# A three-helix face against a MarR-type domain: reading the interface position by position

## The starting design and how it sits

The target is an HTH marR-type domain-containing protein from Erythrobacteraceae. Proteins of this family are typically DNA-binding transcription regulators. The binder is a 70-residue minibinder.

Target sequence: MFLLKELPSDAIMSAYASRYPEMDKPATRRALETLQHASFLLRDLEQLFSRHGLSQTRFLILIVLEREGGRLTGPEIRERIDISRPVLTTTLKGLKREGYIGIGAVEDDARALEAVLLDAGRAKLAELLPEYFSITSRAGREMQTG

Starting binder sequence: SMTYAELRRELEEELERMRRAGGGAAASALAAIRSYSDEEFEAVVRFIAGDDDDELTVEELAYLLSLLLN

Predicted starting complex, target first:
Amino acid sequence: MFLLKELPSDAIMSAYASRYPEMDKPATRRALETLQHASFLLRDLEQLFSRHGLSQTRFLILIVLEREGGRLTGPEIRERIDISRPVLTTTLKGLKREGYIGIGAVEDDARALEAVLLDAGRAKLAELLPEYFSITSRAGREMQTG
Amino acid sequence: SMTYAELRRELEEELERMRRAGGGAAASALAAIRSYSDEEFEAVVRFIAGDDDDELTVEELAYLLSLLLN
Repeated sequence: MFLLKELPSDAIMSAYASRYPEMDKPATRRALETLQHASFLLRDLEQLFSRHGLSQTRFLILIVLEREGGRLTGPEIRERIDISRPVLTTTLKGLKREGYIGIGAVEDDARALEAVLLDAGRAKLAELLPEYFSITSRAGREMQTG
Repeated sequence: SMTYAELRRELEEELERMRRAGGGAAASALAAIRSYSDEEFEAVVRFIAGDDDDELTVEELAYLLSLLLN
């Protein structure tokens, strides 16, 4: 999360640009604006996830499963989501406890397990996705006007 | 690198050690793993670690199994 509430003033940015030749002032300003917009967007999404009893990590696992046909192994989830094995394992157990996913053997391969998106998990995604897309679309339009 | 049979022996020893230290999660994981066929054991390890990941120690795997199978 970007913790600054306000970007540096133009005067401050200009002072840095005169001292540090590495600084391209317009480019640095755009990068800081991007971080600020991302932070506001993430805050809004976090509030949405919390209202649905989810976290960002739980949401990401559910949406990645739905996107990929409903079944993924642990390594396949980690190929798509930047999380550690302990975080993945704890999150999967929580999702299983809530009935959003199952973990079971792959058909025709007793040596392979997959996380499987269940109907309750699909229903949870269907419940939150309209507002999720409203929030992300609005944020995206605001970034384009800057 | 270890075979799955060698890994199973070491994981059961580590989970037993964790169980004796008062770990209820380790007790549940140990009971589950002891009930597994060799194929089922391989499946759960591959689910956590992947096929070719040598980065995990036996202690780390035991911890992850205790999280998953509790």

Both the structures and the changes in binding described here come from a structure prediction model's judgment of each interface; none of it is measured.

The binder meets the target mainly through helix 3 and helix 4. At the start of helix 3, Glu39, Glu42 and Ala43 lie against the target's Arg111, and Glu42 also forms a salt bridge with it. The side chain of Arg46 hydrogen-bonds to the backbone of Arg111. Further along, Phe47 is surrounded by target residues from Thr73 to Ala115, including Leu92, Ile103 and Leu113. Helix 4 adds Leu64 against Arg85 and Pro86, and Leu68 against Thr89. At the C-terminus, the backbone of Asn70 hydrogen-bonds to Lys93.

## Helix 3 over the arginine loop and the hydrophobic patch

The first step pairs E39M on helix 3 with L64V on helix 4. Glu39 rests on the target's Arg111, and Leu64 covers Arg85 and Pro86. When the two mutations are modeled together, the complex with the target is predicted to be destabilized, so neither is kept. The model does not place either new side chain reliably. Methionine gives up a negative charge near an arginine and valine is shorter than leucine, so either could plausibly contribute.

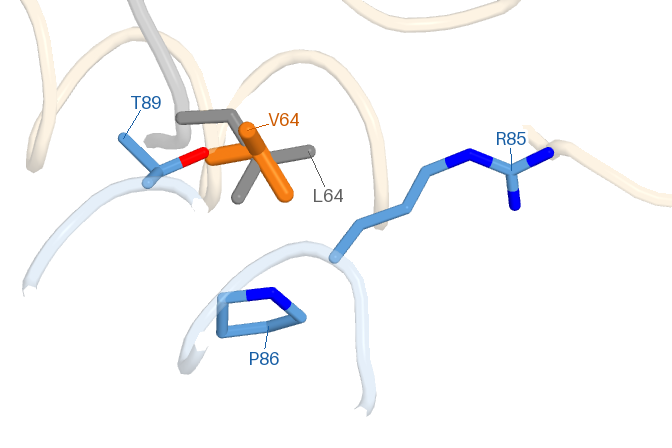
Close-up of L64V, with the old side chain in gray, the new one in orange and the target's Arg85, Pro86 and Thr89 in blue. In every panel, a dashed line is a polar contact in that particular model; the text follows the consensus of the predictions, so the two can differ.

The next step combines A43Q on helix 3 with L56F in the loop before helix 4. Ala43 sits against the target's Arg111, Ala112 and Leu113, while Leu56 touches Arg85. In the A43Q, L56F variant, the interaction with the target is predicted to be greatly weakened, and the parent sequence stands. Neither new residue settles into a trustworthy position. Both are larger than what they replace, so crowding is a reasonable inference, though the pair cannot be separated.

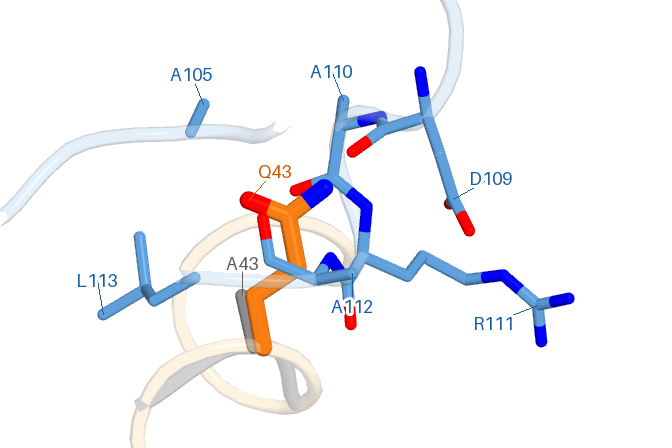
Close-up of A43Q laid onto the earlier design's pose, with target residues including Arg111, Ala112 and Leu113.

F47T is then tried alone. Phe47 contacts the target's Thr73, Gly74, Leu92, Ile103, Leu113, Glu114 and Ala115, more residues than any other binder side chain reaches. In silico, the F47T variant's predicted affinity declines sharply relative to the parent sequence, which is retained. The threonine has no dependable placement. It is smaller, more polar and not aromatic, and probably cannot fill the space phenylalanine occupies.

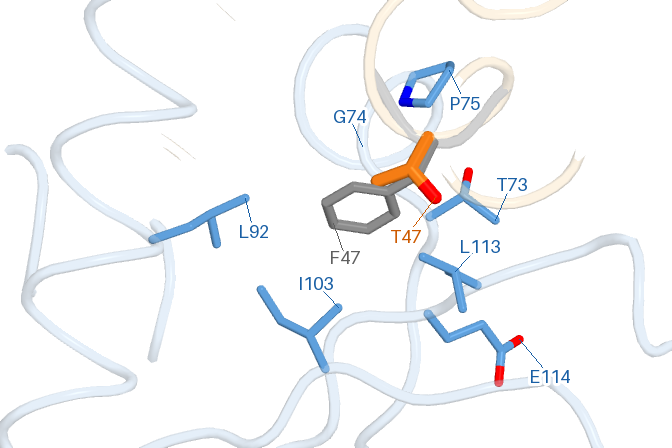
Close-up of F47T laid onto the earlier design's pose, with target residues including Thr73, Leu92, Ile103 and Leu113.

## Helix 4 and the C-terminus

This step joins L64M on helix 4 to N70S at the C-terminus. Leu64 lies on the target's Arg85 and Pro86, and Asn70 offers its backbone to Lys93. When L64M and N70S are modeled, the complex with the target is expected to be destabilized, and both are dropped. The new contacts cannot be read with confidence. Methionine is similarly hydrophobic but more flexible, which may cost some packing; the serine's share is unknown.

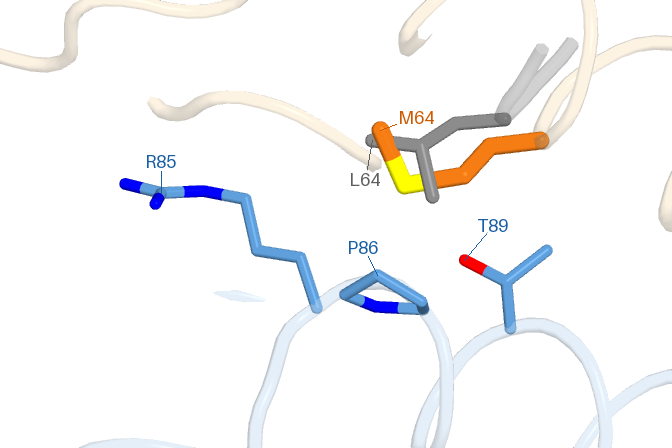
Close-up of L64M, with the target's Arg85, Pro86 and Thr89.

N70E comes next, by itself, at the same terminal position where the Asn70 backbone bonds to the target's Lys93. In the N70E variant, the interaction with the target is predicted to be preserved, about level with the parent sequence, so asparagine stays. Glu70 forms a salt bridge with Lys93 in place of the backbone hydrogen bond. One polar contact seems to stand in for another, which would fit the lack of change.

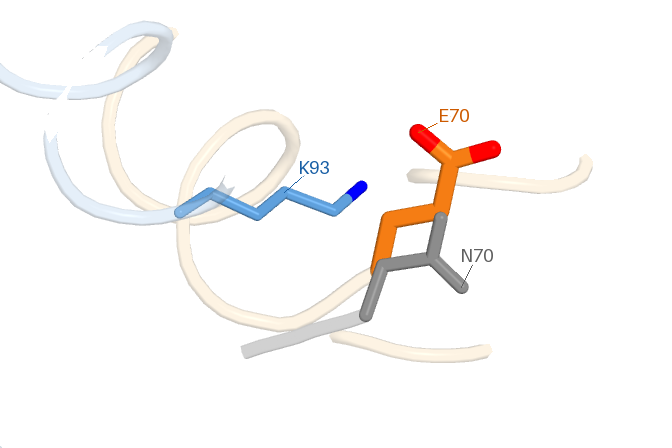
Close-up of N70E, with the target's Lys93.

## Positions away from the contact surface

E13K on helix 1 and G23D in a loop are introduced together. Neither Glu13 nor Gly23 has a steady contact with the target. In silico, the double variant's predicted affinity improves over the parent sequence, and both mutations are carried forward. Lys13 and Asp23 do not touch the target steadily either, so the contacts leave the gain unexplained, and it cannot be assigned to one of them.

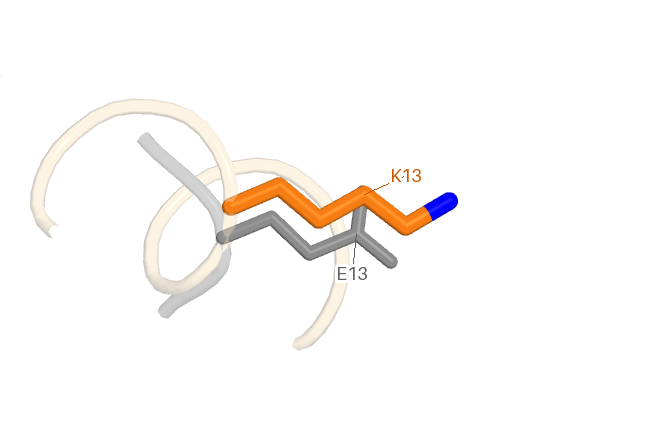
Close-up of E13K, where no target residue is close enough to be drawn.

L61I, on helix 4, is modeled on this new parent. Leu61 makes no steady contact with the target. When L61I is modeled, the complex with the target is predicted to be stabilized, and isoleucine is carried forward. Ile61 makes no steady contact either, and the backbone hydrogen bond from the binder's Ile48 to the target's Arg85 is lost. Nothing in the contacts accounts for the improvement.

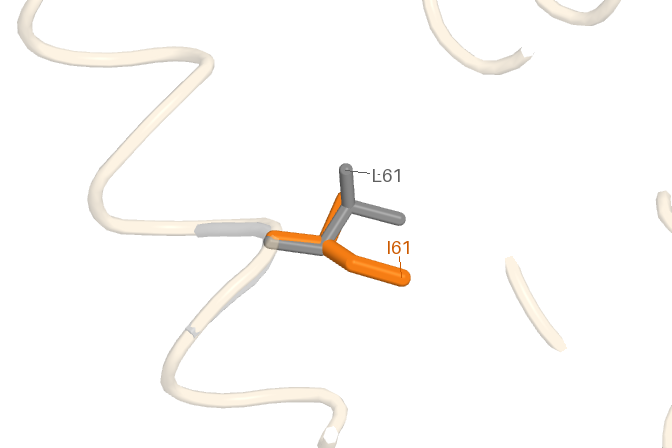
Close-up of L61I, where no target residue is close enough to be drawn.

## Where helices 3 and 4 close on the target

The next pair is V44E on helix 3 and L67I on helix 4. Val44 packs against the target's Leu113, and Leu67 against Pro86 and Thr89. In the V44E, L67I variant, the interaction with the target is predicted to be greatly weakened, and the parent sequence is unchanged. Neither replacement is placed with certainty. A charged glutamate facing a leucine is the more obvious suspect, but L67I is not tested alone.

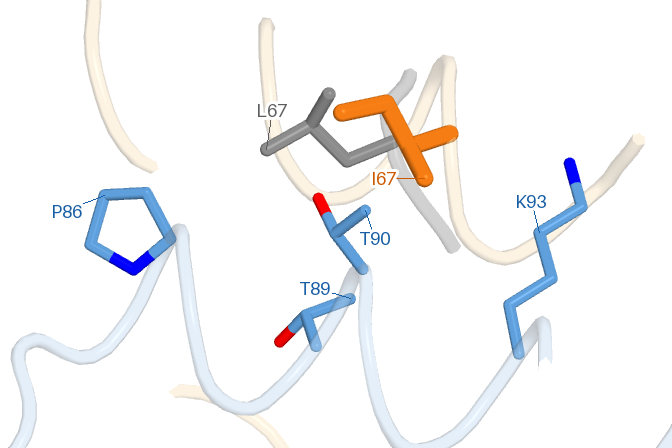
Close-up of L67I, with target residues including Pro86, Thr89 and Lys93.

I48Q on helix 3 is combined with Y63L on helix 4. Ile48 only grazes the target's Arg85 and Thr89, while Tyr63 lies on Pro86. In silico, the paired variant's predicted affinity falls far below that of the parent sequence, and both residues revert. The model gives no clear view of either side chain. Glutamine trades a hydrophobic group for a polar one and leucine removes an aromatic ring; either may matter.

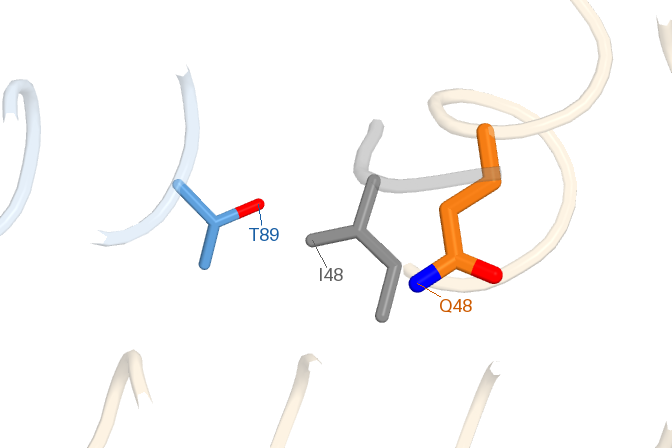
Close-up of I48Q laid onto the earlier design's pose, with the target's Thr89.

A49L is tried alone, one residue further along helix 3. In the parent sequence, the backbone of Ala49 hydrogen-bonds to the target's Arg85. When A49L is modeled, the complex with the target is predicted to be strongly destabilized, and alanine remains. Leu49 makes only slight contact with Pro75 and Arg85, although the Ile48 backbone bond to Arg85 returns. The added bulk probably disturbs a close approach that alanine allows.

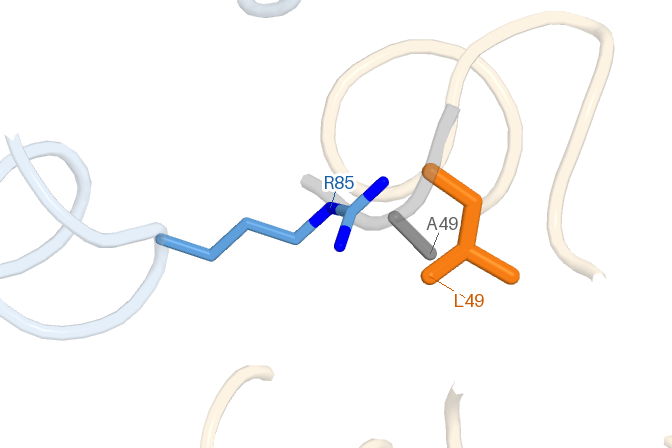
Close-up of A49L, with the target's Arg85.

Two helices change at once in E42Q and L68F. Glu42 packs on the target's Arg111 and forms a salt bridge with it; Leu68 packs on Thr89. In the E42Q, L68F variant, the interaction with the target is predicted to be strengthened, and both mutations join the parent sequence. Gln42 still reaches Arg111, now through a hydrogen bond, and Phe68 touches Ile103 as well as Thr89. Leu67 gains a backbone hydrogen bond to Lys93 but leaves Thr89. The larger aromatic ring may explain the added contact, but the two effects are not separated.

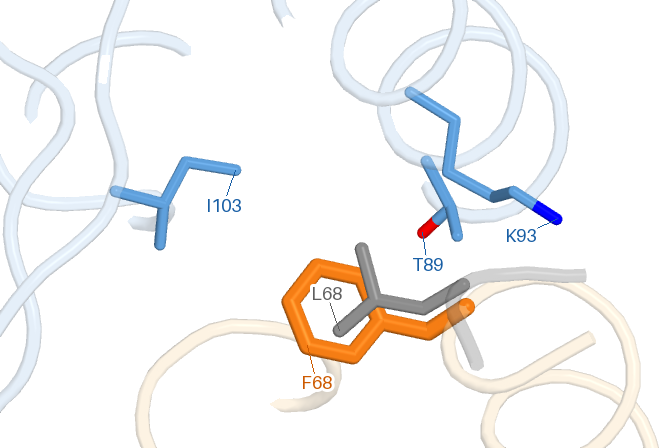
Close-up of L68F, with the target's Thr89, Lys93 and Ile103.

L64D and L67Q both fall on helix 4. Leu64 covers the target's Arg85 and Pro86; Leu67 packs on Pro86 and hydrogen-bonds to Lys93 through its backbone. In silico, this variant's predicted affinity declines severely relative to the parent sequence, and both leucines stay. Neither new side chain has a credible position. Swapping two hydrophobic residues for a charged and a polar one likely costs packing around Pro86.

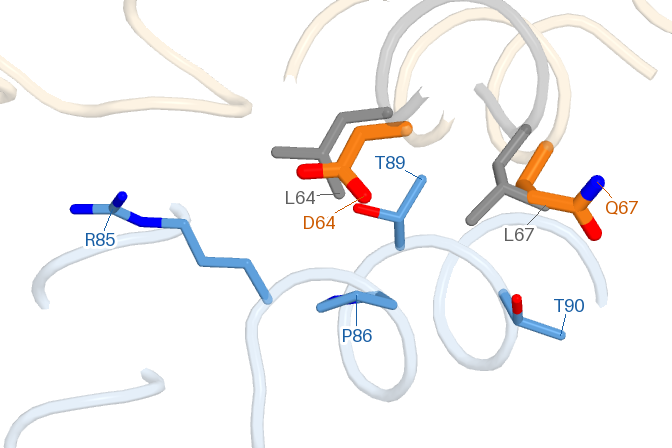
Close-up of L67Q and L64D, with target residues including Arg85, Pro86 and Thr89.

## Returning to Phe47 and the Arg111 contacts

F47D is a single mutation at the phenylalanine held among the target's Thr73, Gly74, Leu92, Ile103, Leu113 and Glu114. When F47D is modeled, the complex with the target is predicted to be strongly destabilized, and phenylalanine stays. Asp47 cannot be located with confidence. A small negative charge is a poor substitute for an aromatic ring among hydrophobic residues, and Glu114 nearby is also negative.

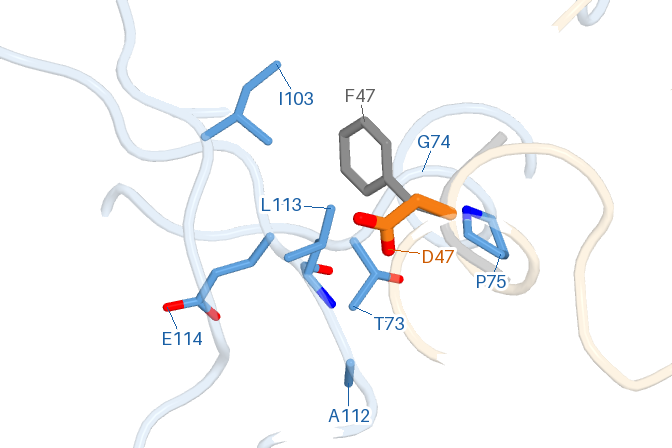
Close-up of F47D laid onto the earlier design's pose, with target residues including Thr73, Ile103, Leu113 and Glu114.

Q42E and A43K change neighbors on helix 3. Gln42 hydrogen-bonds to the target's Arg111 and packs on it, and Ala43 contacts Arg111, Ala112 and Leu113. In the Q42E, A43K variant, the interaction with the target is predicted to be greatly weakened, so neither is adopted. Both placements are uncertain. Glutamate was tolerated here in earlier parents, so a long, positively charged lysine beside Arg111 is the likelier problem, though this is not isolated.

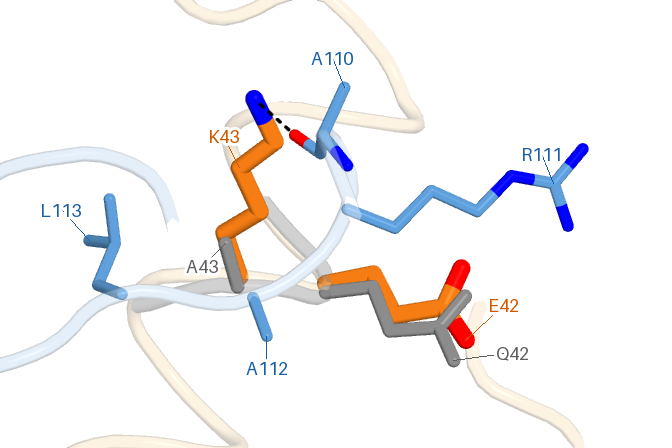
Close-up of A43K and Q42E, with the target's Ala110, Arg111, Ala112 and Leu113.

F47Y is paired with E55M, a loop change. Phe47 keeps the same target neighbors as before, and Glu55 has no steady contact. In silico, the predicted affinity of the pair drops far below that of the parent sequence, which is kept. Neither new residue is modeled convincingly. Tyrosine preserves the ring but adds a polar hydroxyl, which may not suit these surroundings; E55M could also contribute.

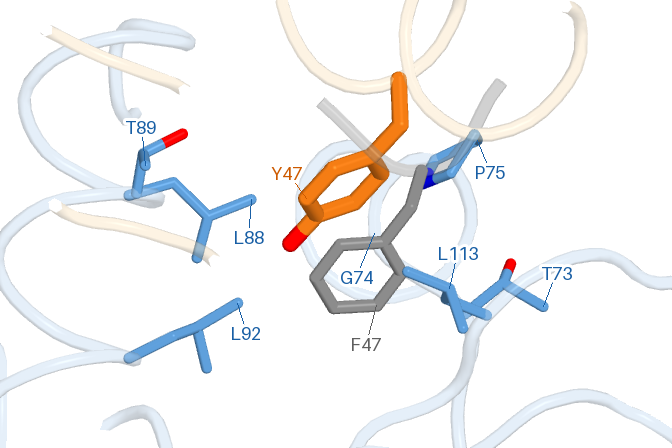
Close-up of F47Y, with target residues including Thr73, Leu92 and Leu113.

E39I and A43L go in together on helix 3. Glu39 now packs on the target's Ala110 and Arg111 and forms a salt bridge with Arg111, while Ala43 contacts Arg111, Ala112 and Leu113. When the pair is modeled, the complex with the target is predicted to be strongly destabilized, and neither is taken up. The new side chains lack a reliable pose. The lost charge at 39 and the extra bulk at 43 are both plausible causes.

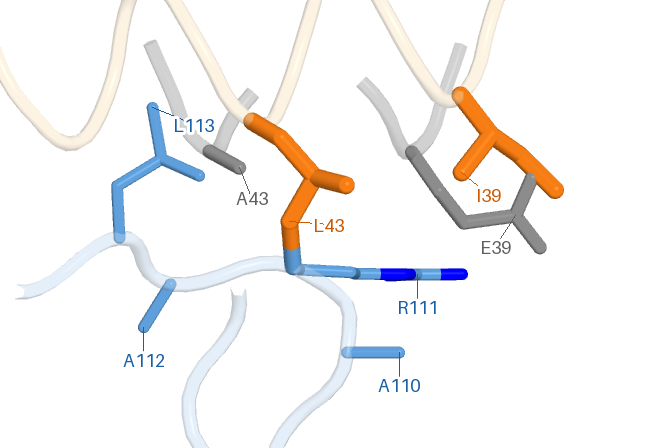
Close-up of A43L and E39I, with the target's Ala110, Arg111, Ala112 and Leu113.

Q42S and R46N shorten two polar residues on helix 3. Gln42 hydrogen-bonds to the target's Arg111, and the Arg46 side chain bonds to that residue's backbone. In the Q42S, R46N variant, the interaction with the target is predicted to be greatly weakened, leaving the parent sequence as it was. Where the new residues would sit is unclear. Both are shorter and may fail to span the distance.

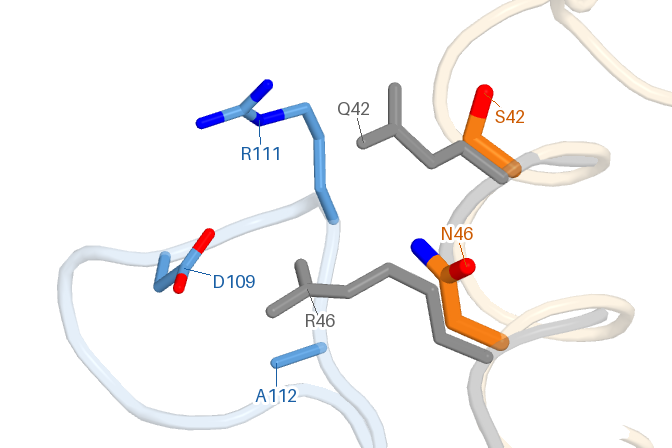
Close-up of R46N and Q42S, with the target's Asp109, Arg111 and Ala112.

The best design therefore carries E13K, G23D, E42Q, L61I and L68F, and its predicted binding is far better than that of the starting sequence.

Final binder sequence: SMTYAELRRELEKELERMRRAGDGAAASALAAIRSYSDEEFQAVVRFIAGDDDDELTVEEIAYLLSLFLN

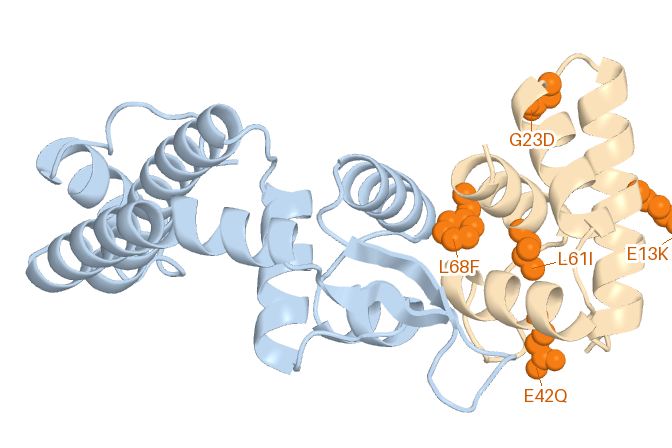
The whole final complex, with the target in pale blue, the binder in pale orange and the side chains that differ from the start as orange spheres.

## What this target wants from a binder

The predictions favor a phenylalanine at position 47 above all. Threonine and aspartate each fail badly there alone, and tyrosine does so alongside E55M, so a ring without a polar group looks best among the target's Leu92, Ile103 and Leu113.

Around the target's Arg111, they favor an acidic residue at 39, a polar side chain long enough to reach at 42, and arginine at 46. Position 43 appears to need something small: glutamine, lysine and leucine all coincide with large losses, though always beside another mutation. Alanine at 49 has firmer support, since leucine fails there by itself.

On helix 4, leucines at 64 and 67 and an aromatic residue at 68 suit the surface around Pro86, Thr89 and Ile103, although every change at these positions came with a partner. At 70, asparagine and glutamate are predicted to be equivalent ways of meeting Lys93.

The modeling advises against bulk where helix 3 runs close to the target, and against charged or polar groups in place of its hydrophobic contacts. The gains from L61I and from E13K with G23D show that positions without target contacts can also matter, for reasons the contacts do not reveal.